Side-chain replacements in an antibody Fv designed against a YlxR family protein

Target, a YlxR family protein from a Chloroflexota bacterium: MVLGGARGGPPRKHPVRSCVACRTARDKRELVRIVRTPDRRVVIDPTGRVAGRGAYLCADGSCWKVALQKGTITRALSTQLPPELVEHLNAGPVAREQGLGD

Starting Fv: VH: QVQLVESGGGLIQPGGSLRLSCAVSGFDFRYNSMTWVRQAPGKGLEWVSVIGLFGPRYYADSVVGRFTISRDNSKNTLYLQMNSLRAEDTAVYYCASTDLLVTFSGALAYWGQGTLVTVSS VL: DIQMTQSPSTLSASVGDRVTITCRASQSISSYLAWYQQKPGKAPKLLIYDASRLQSGVPSRFSGSGSGTEFTLTISSLQPDDFATYYCQQAYNFRSRTFGQGTKVDIK

The predicted pose of the binder on its target:
Amino acid sequence: MVLGGARGGPPRKHPVRSCVACRTARDKRELVRIVRTPDRRVVIDPTGRVAGRGAYLCADGSCWKVALQKGTITRALSTQLPPELVEHLNAGPVAREQGLGD
Amino acid sequence: QVQLVESGGGLIQPGGSLRLSCAVSGFDFRYNSMTWVRQAPGKGLEWVSVIGLFGPRYYADSVVGRFTISRDNSKNTLYLQMNSLRAEDTAVYYCASTDLLVTFSGALAYWGQGTLVTVSS
Amino acid sequence: DIQMTQSPSTLSASVGDRVTITCRASQSISSYLAWYQQKPGKAPKLLIYDASRLQSGVPSRFSGSGSGTEFTLTISSLQPDDFATYYCQQAYNFRSRTFGQGTKVDIK
Repeated sequence: MVLGGARGGPPRKHPVRSCVACRTARDKRELVRIVRTPDRRVVIDPTGRVAGRGAYLCADGSCWKVALQKGTITRALSTQLPPELVEHLNAGPVAREQGLGD
Repeated sequence: QVQLVESGGGLIQPGGSLRLSCAVSGFDFRYNSMTWVRQAPGKGLEWVSVIGLFGPRYYADSVVGRFTISRDNSKNTLYLQMNSLRAEDTAVYYCASTDLLVTFSGALAYWGQGTLVTVSS
Repeated sequence: DIQMTQSPSTLSASVGDRVTITCRASQSISSYLAWYQQKPGKAPKLLIYDASRLQSGVPSRFSGSGSGTEFTLTISSLQPDDFATYYCQQAYNFRSRTFGQGTKVDIK
């Protein structure tokens, strides 16, 4: 039975998670997971199986600058982001289009 | 098993151009920063260029404006276009990659065996 | 650019010796420091990342310490396989990933 409080929708086929920045619920495959491991490193987790505190971001990059500006990833992981991750999020997602320089 | 294989090196005259390739197998390199590092004969390691997993590209001052790093994620291949080559560009060129455990540490967990570029008259 | 200075440039040591190599950064790099080993004709091999974390498959006789501007690689008991050149690399500045000039460890 679908709860009709907000609205009825189709049955889900795959796990759904919310982006930490825009809070949109998406199919897990449309998100990238970032994890603070128990030894307090921050890594990307494409498998979903890395142990630690995780946060999901939209894979299309639409909300990455907002996430940095509002500090939502830092709060969700309770840790400072590595400089390289900050640089990547500022640059945005270009790799899915057809590779850089081609 | 992870493997990085460079190709495209050779002998070239000053002012010439070469394109290096690095074929990556054993993992999906979409989630890794990719780096070129060079080593002149008998010398130390010199960072050349990096391309981040989300696209930003940076170059050493010695090569900026002459070299272009690129990647094709659909082919799991990294490239270095080298233009206006000079004698001081003579080196073994390595491609290198992070992995999941060192993705944002900047450490280079995987290395190819290198390809030699010789720039000589 | 952040300049990385290693010392010594060369050292001679015997099997079983404790070996210490120092790397100094021209400005603070927090703990974003890696160590590599390179043997002649071979690609470098990652030993230590984040200043003190041992890479998988690296023997426990290797250790790293330090933060800020001063870093140390230690080999607690030198083995025959450890005669090589060692490089540090700062990874703090994604835009410029400079290496130290190297330290060659030779057999005494």

The site comprises a target strand (Arg40 to Ile44), its flanking loops, and a helix running from Pro83 to Ala91. Initially, H:Phe104 lies between strand and helix, CDR-H2 meets His88 and Trp64, and light-chain arginines pair with Asp39, Glu84 and Glu87. The prefixes H: and L: mark the Fv's heavy and light chains, and unprefixed residues are the target's. Numbering is sequential along each chain. All structures and binding outcomes here are computed predictions, not measurements.

1. H:Tyr31→Arg/H:Leu101→Ala/L:Arg53→Tyr/L:Phe94→Lys is a poorer predicted binder than the starting design, which remains the current lead. In that design H:Tyr31 rests on Ile44 and Pro46, the H:Leu101 backbone bonds to Arg41, L:Arg53 pairs with Asp39, and L:Phe94 lies along the helix. The candidate cannot be placed reliably. Losing two aromatic contacts and a salt bridge may explain this, but the effects are inseparable.

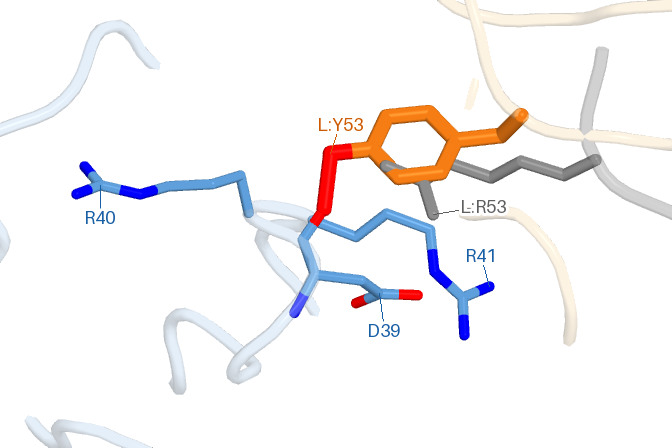
L:Arg53→Tyr beside Asp39, Arg40 and Arg41, with the old side chain gray, the new one orange and target residues blue. Dashes in these pictures mark polar contacts in a single prediction; only those that persist from model to model count as bonds in the text.

2. With H:Gly52→Asn/H:Phe54→Ile/H:Tyr58→Asn/L:Tyr49→Asp, the modelled interaction gets weaker, and the lead is unchanged. H:Gly52 and framework residue L:Tyr49 only graze the target, whereas H:Phe54 contacts Trp64 and His88 and H:Tyr58 hydrogen-bonds to Glu87. The shorter replacements at H:54 and H:58 might not reach those partners, though no dependable pose emerges to show it.

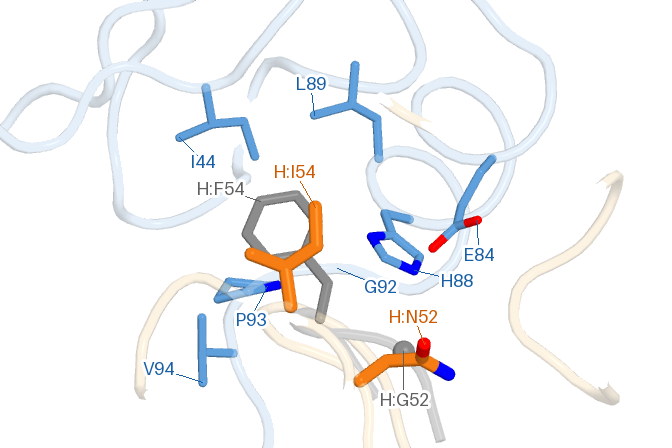
H:Phe54→Ile and H:Gly52→Asn near Ile44, His88 and Leu89.

3. H:Val102→Ile gives a better predicted binder and becomes the current lead. Both versions of this CDR-H3 residue only brush Arg41. The pose shifts with the added methyl group, but the local contacts do not explain the gain.

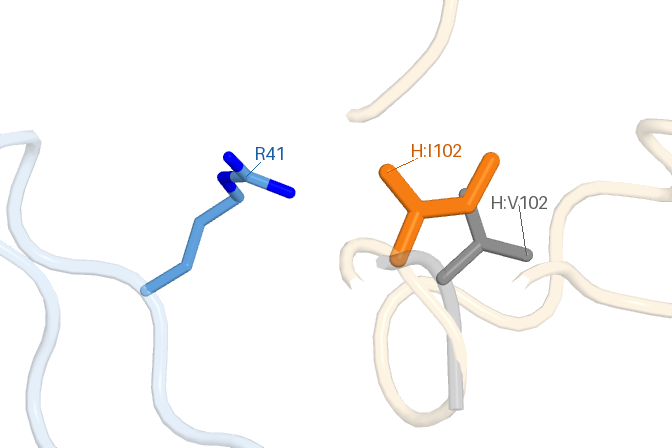
H:Val102→Ile beside Arg41.

4. H:Phe54→Trp makes the modelled interaction much stronger and is carried forward. Phenylalanine contacts Trp64 and His88. Tryptophan keeps both, reaches Val32, Ile44 and Leu89, and forms a main-chain hydrogen bond with Val94. The broader indole ring probably fills this largely hydrophobic recess more completely.

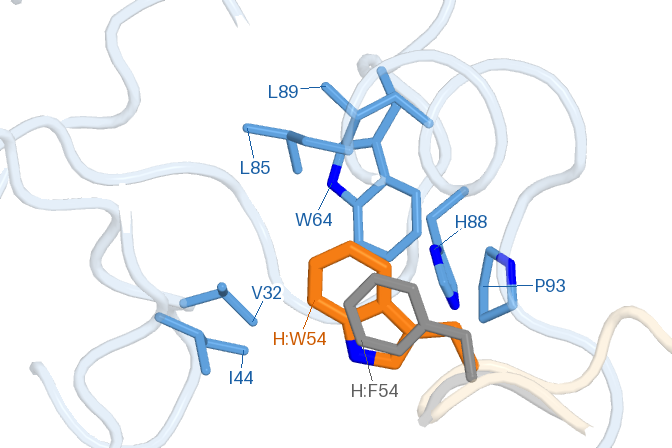
H:Phe54→Trp among Val32, Ile44, Trp64, His88 and Leu89.

5. H:Leu53→Tyr/H:Leu101→Asp/H:Phe104→Leu/L:Arg53→Lys is a far poorer predicted binder and is set aside. In the lead, H:Leu53 contacts Ile44 and His88, H:Leu101 bonds to Arg41 through its backbone, and L:Arg53 engages Asp39. H:Phe104 bridges Val43 and Ile44 of the strand to Pro82, Glu84 and Leu85. Removing that central ring is a plausible cause, but the candidate's placement is uncertain and no replacement can be singled out.

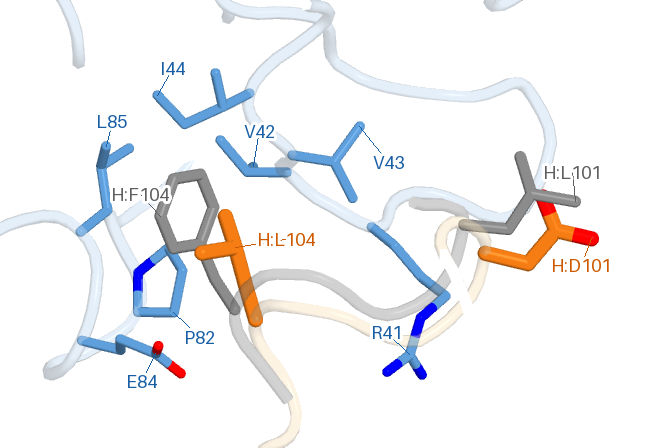
H:Phe104→Leu and H:Leu101→Asp with Arg41 to Ile44, Pro82 and Leu85.

6. For H:Tyr59→Val/H:Leu101→Ile/H:Thr103→Trp/L:Arg95→Lys, the modelled interaction gets much weaker, so the lead stands. Beforehand, H:Tyr59 has no lasting contact, H:Leu101 holds Arg41 by its backbone, H:Thr103 skims Val43 and Glu84, and L:Arg95 pairs with Glu87. Tryptophan could crowd CDR-H3, and lysine offers fewer hydrogen bonds than arginine. Without a trustworthy model of the complex, both explanations are conjecture.

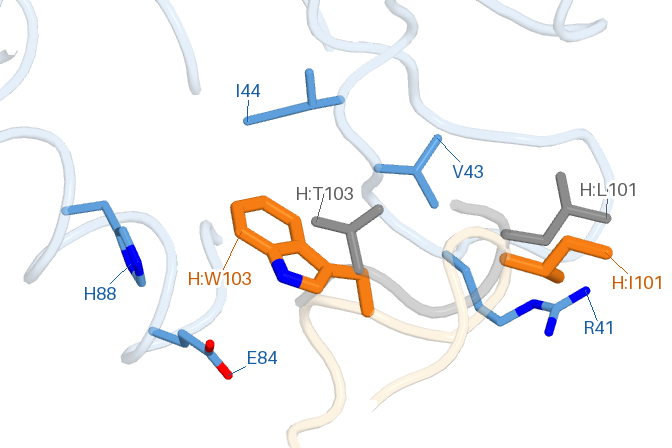
H:Thr103→Trp and H:Leu101→Ile near Arg41, Val43 and Glu84.

7. H:Pro56→Ser/H:Leu100→Ile/L:Tyr49→Phe/L:Asp50→Val yields a much poorer predicted binder and is not kept. H:Pro56 sits against His88 and Ala91, which serine hardly reaches. H:Ile100 retains Pro46 but loses leucine's contact with Ile44. L:49 stays marginal to Arg41, and L:50 loses its faint contact there. H:Phe104 gains His88, but the H:Leu53 backbone bond to that residue disappears. Looser packing on both helix and strand probably contributes.

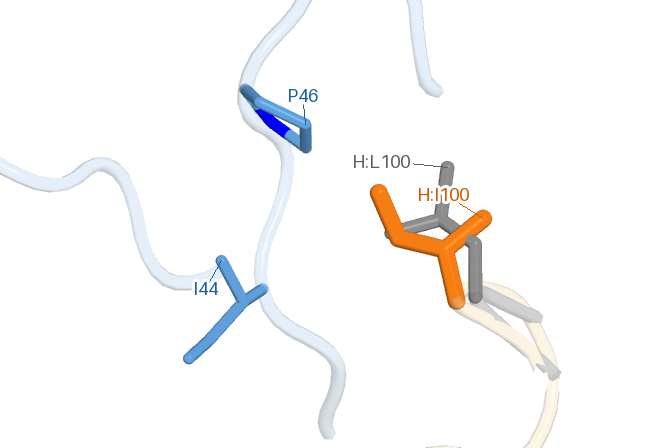
H:Leu100→Ile beside Ile44 and Pro46.

8. H:Arg57→Trp/H:Tyr58→Ala/L:Arg53→Lys/L:Arg95→Pro greatly weakens the modelled interaction, leaving the lead in place. All four original residues engage target carboxylates: H:Arg57 at Asp102, L:Arg53 at Asp39, and H:Tyr58 and L:Arg95 at Glu87. Only lysine preserves a suitable polar group. The binding mode is unresolved, plausibly because several charged and hydrogen-bonded contacts are removed together.

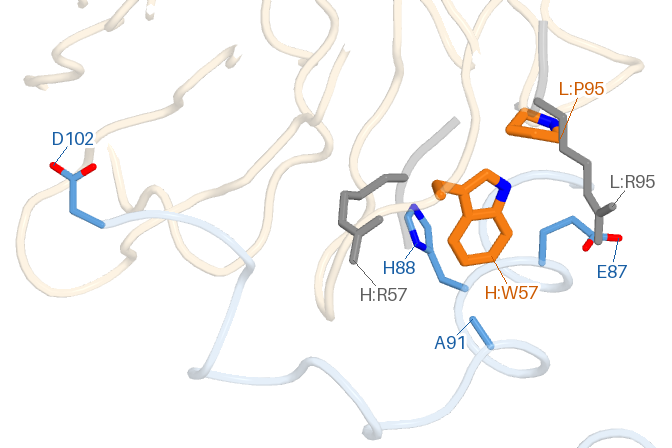
H:Arg57→Trp and L:Arg95→Pro with Glu87, His88 and Asp102.

9. L:Tyr92→His is a poorer predicted binder and is dropped. Histidine still lies against Pro83 at the start of the helix, as tyrosine does, and H:Phe104 picks up Ile34. Prolines stack well on aromatic faces, and the smaller, more polar imidazole may provide a less favorable one.

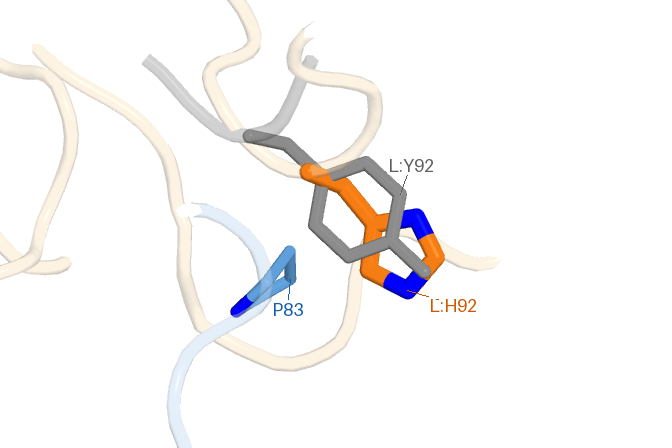
L:Tyr92→His beside Pro83.

10. With L:Tyr92→Leu, the modelled interaction gets much weaker, and tyrosine is retained. Leucine makes only glancing contact with Pro83. Taken with the histidine result, this suggests that the position needs a flat ring, preferably a large one, and that hydrophobicity alone is insufficient.

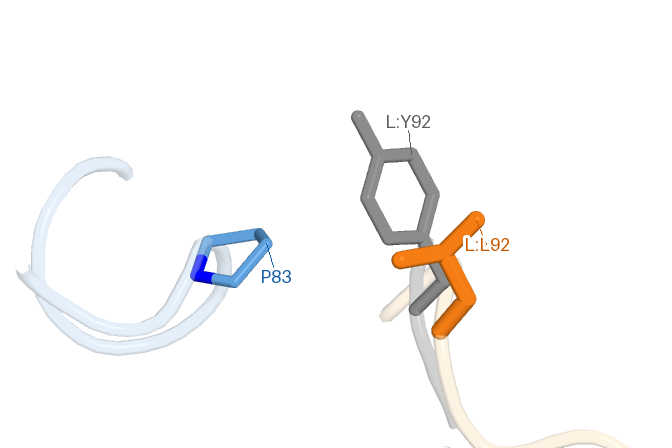
L:Tyr92→Leu beside Pro83.

11. H:Tyr31→Asp/H:Leu53→Ile/H:Leu101→Asp/H:Phe104→Tyr is a far poorer predicted binder and does not displace the lead. The original residues cover Ile44 and Pro46 (H:Tyr31), His88 (H:Leu53), Arg41 (H:Leu101) and the groove between strand and helix (H:Phe104). No convincing pose is found. A carboxylate facing Ile44 or a hydroxyl in the groove could be costly to bury, but neither is tested alone.

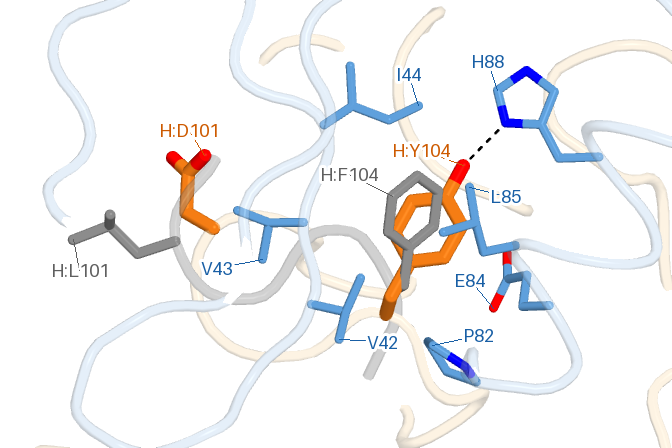
H:Phe104→Tyr and H:Leu101→Asp with Val42 to Ile44, Pro82 and Leu85.

12. H:Asp28→Leu/H:Thr98→Glu/H:Thr103→Ser/H:Ala109→His strengthens the modelled interaction, and all four replacements enter the current lead. H:Leu28 just reaches Pro46, where aspartate had no steady partner. H:Ser103 lightly touches Arg41 to Val43, whereas threonine brushed Val43 and Glu84. H:109 still lacks a lasting contact, and H:Glu98 brings a potentially repulsive charge near Glu84. H:Phe104 adds Ile34, so CDR-H3 may seat better, but the gain cannot be assigned to one replacement.

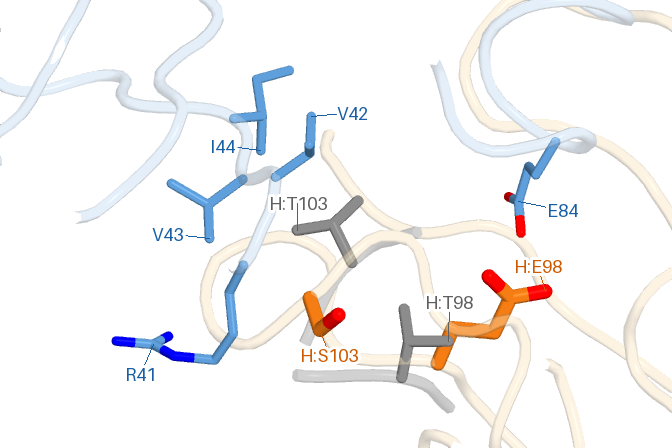
H:Thr103→Ser and H:Thr98→Glu near Arg41 to Ile44 and Glu84.

13. H:Ile102→Arg leaves predicted binding about the same, and isoleucine stays. In the current lead this position hydrogen-bonds to Arg41 through its backbone, and arginine keeps that bond. A main-chain contact may explain why such different side chains are tolerated, though it does not explain isoleucine's earlier advantage over valine.

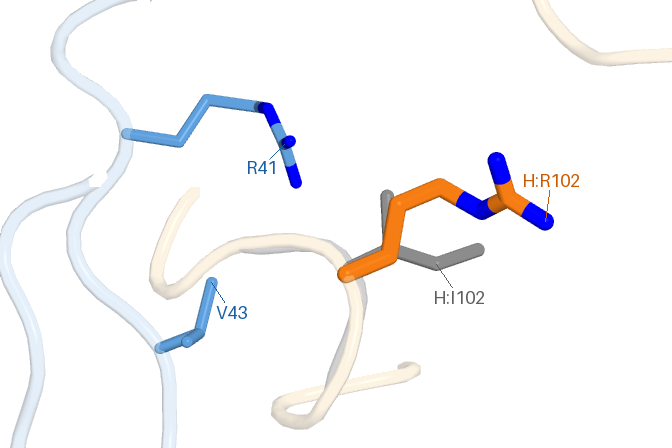
H:Ile102→Arg beside Arg41 and Val43.

14. H:Gly106→Asn produces a much poorer predicted binder and is discarded. Glycine hardly meets Glu84, while asparagine presses against it and adds a backbone hydrogen bond. Elsewhere, H:Ser33 gains a bond to His88, but H:Trp54 trades Val32 and His88 for Asp60 and Gly92, and H:Pro56 loses His88. The added side chain apparently displaces CDR-H2 from better packing.

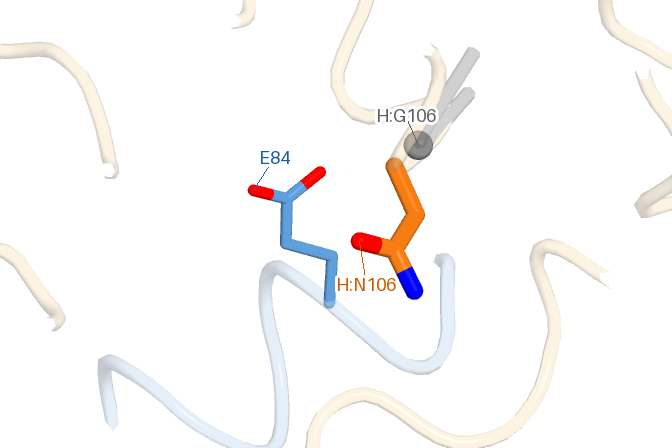
H:Gly106→Asn beside Glu84.

15. H:Phe104→Lys makes the modelled interaction much weaker and is not adopted. Phenylalanine contacts Ile34, Val42 to Ile44, Pro82, Glu84 and Leu85, and its backbone pairs with that of Val42. With lysine, the Fv has no well-defined position. A flexible, charged chain probably cannot replace the ring in this mostly nonpolar groove, even with Glu84 nearby.

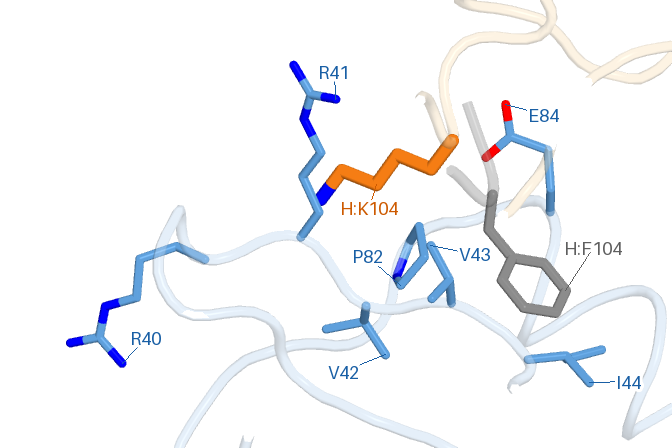
H:Phe104→Lys with Val42 to Ile44, Pro82 and Glu84.

The best design overall is candidate 12, a far better predicted binder than the start, with a confidently modelled interface. It carries H:Asp28→Leu/H:Phe54→Trp/H:Thr98→Glu/H:Val102→Ile/H:Thr103→Ser/H:Ala109→His.

Final Fv: VH: QVQLVESGGGLIQPGGSLRLSCAVSGFLFRYNSMTWVRQAPGKGLEWVSVIGLWGPRYYADSVVGRFTISRDNSKNTLYLQMNSLRAEDTAVYYCASEDLLISFSGALHYWGQGTLVTVSS VL: DIQMTQSPSTLSASVGDRVTITCRASQSISSYLAWYQQKPGKAPKLLIYDASRLQSGVPSRFSGSGSGTEFTLTISSLQPDDFATYYCQQAYNFRSRTFGQGTKVDIK

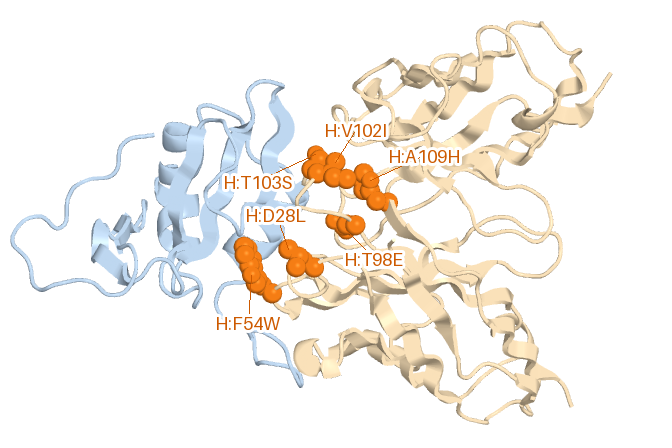
The final complex, with the target pale blue, the binder pale orange and side chains that differ from the start as orange spheres.

The predictions favor three aromatic anchors: phenylalanine at H:104 between strand and helix, tryptophan at H:54 against Val32, Trp64 and His88, and tyrosine at L:92 on Pro83. They also favor glycine at H:106 and, at H:102, isoleucine over valine, with arginine about equal to isoleucine. In the final model, the CDR-H3 backbone bonds to Arg41, Val42 and Ile44.

Support for the surrounding contacts is less direct, since they are altered only in groups or not at all. H:Tyr31 covers Ile44 and Pro46, while H:Leu53, H:Pro56 and L:Phe94 line the helix. Arginines at L:53, L:97, L:95 and H:57 meet Asp39, Glu84, Glu87 and Glu97, respectively, and H:Tyr58 bonds to Glu87. The predictions disfavor a charge at H:104, a smaller or nonaromatic residue at L:92, added bulk at H:106, and replacing several established contacts at once.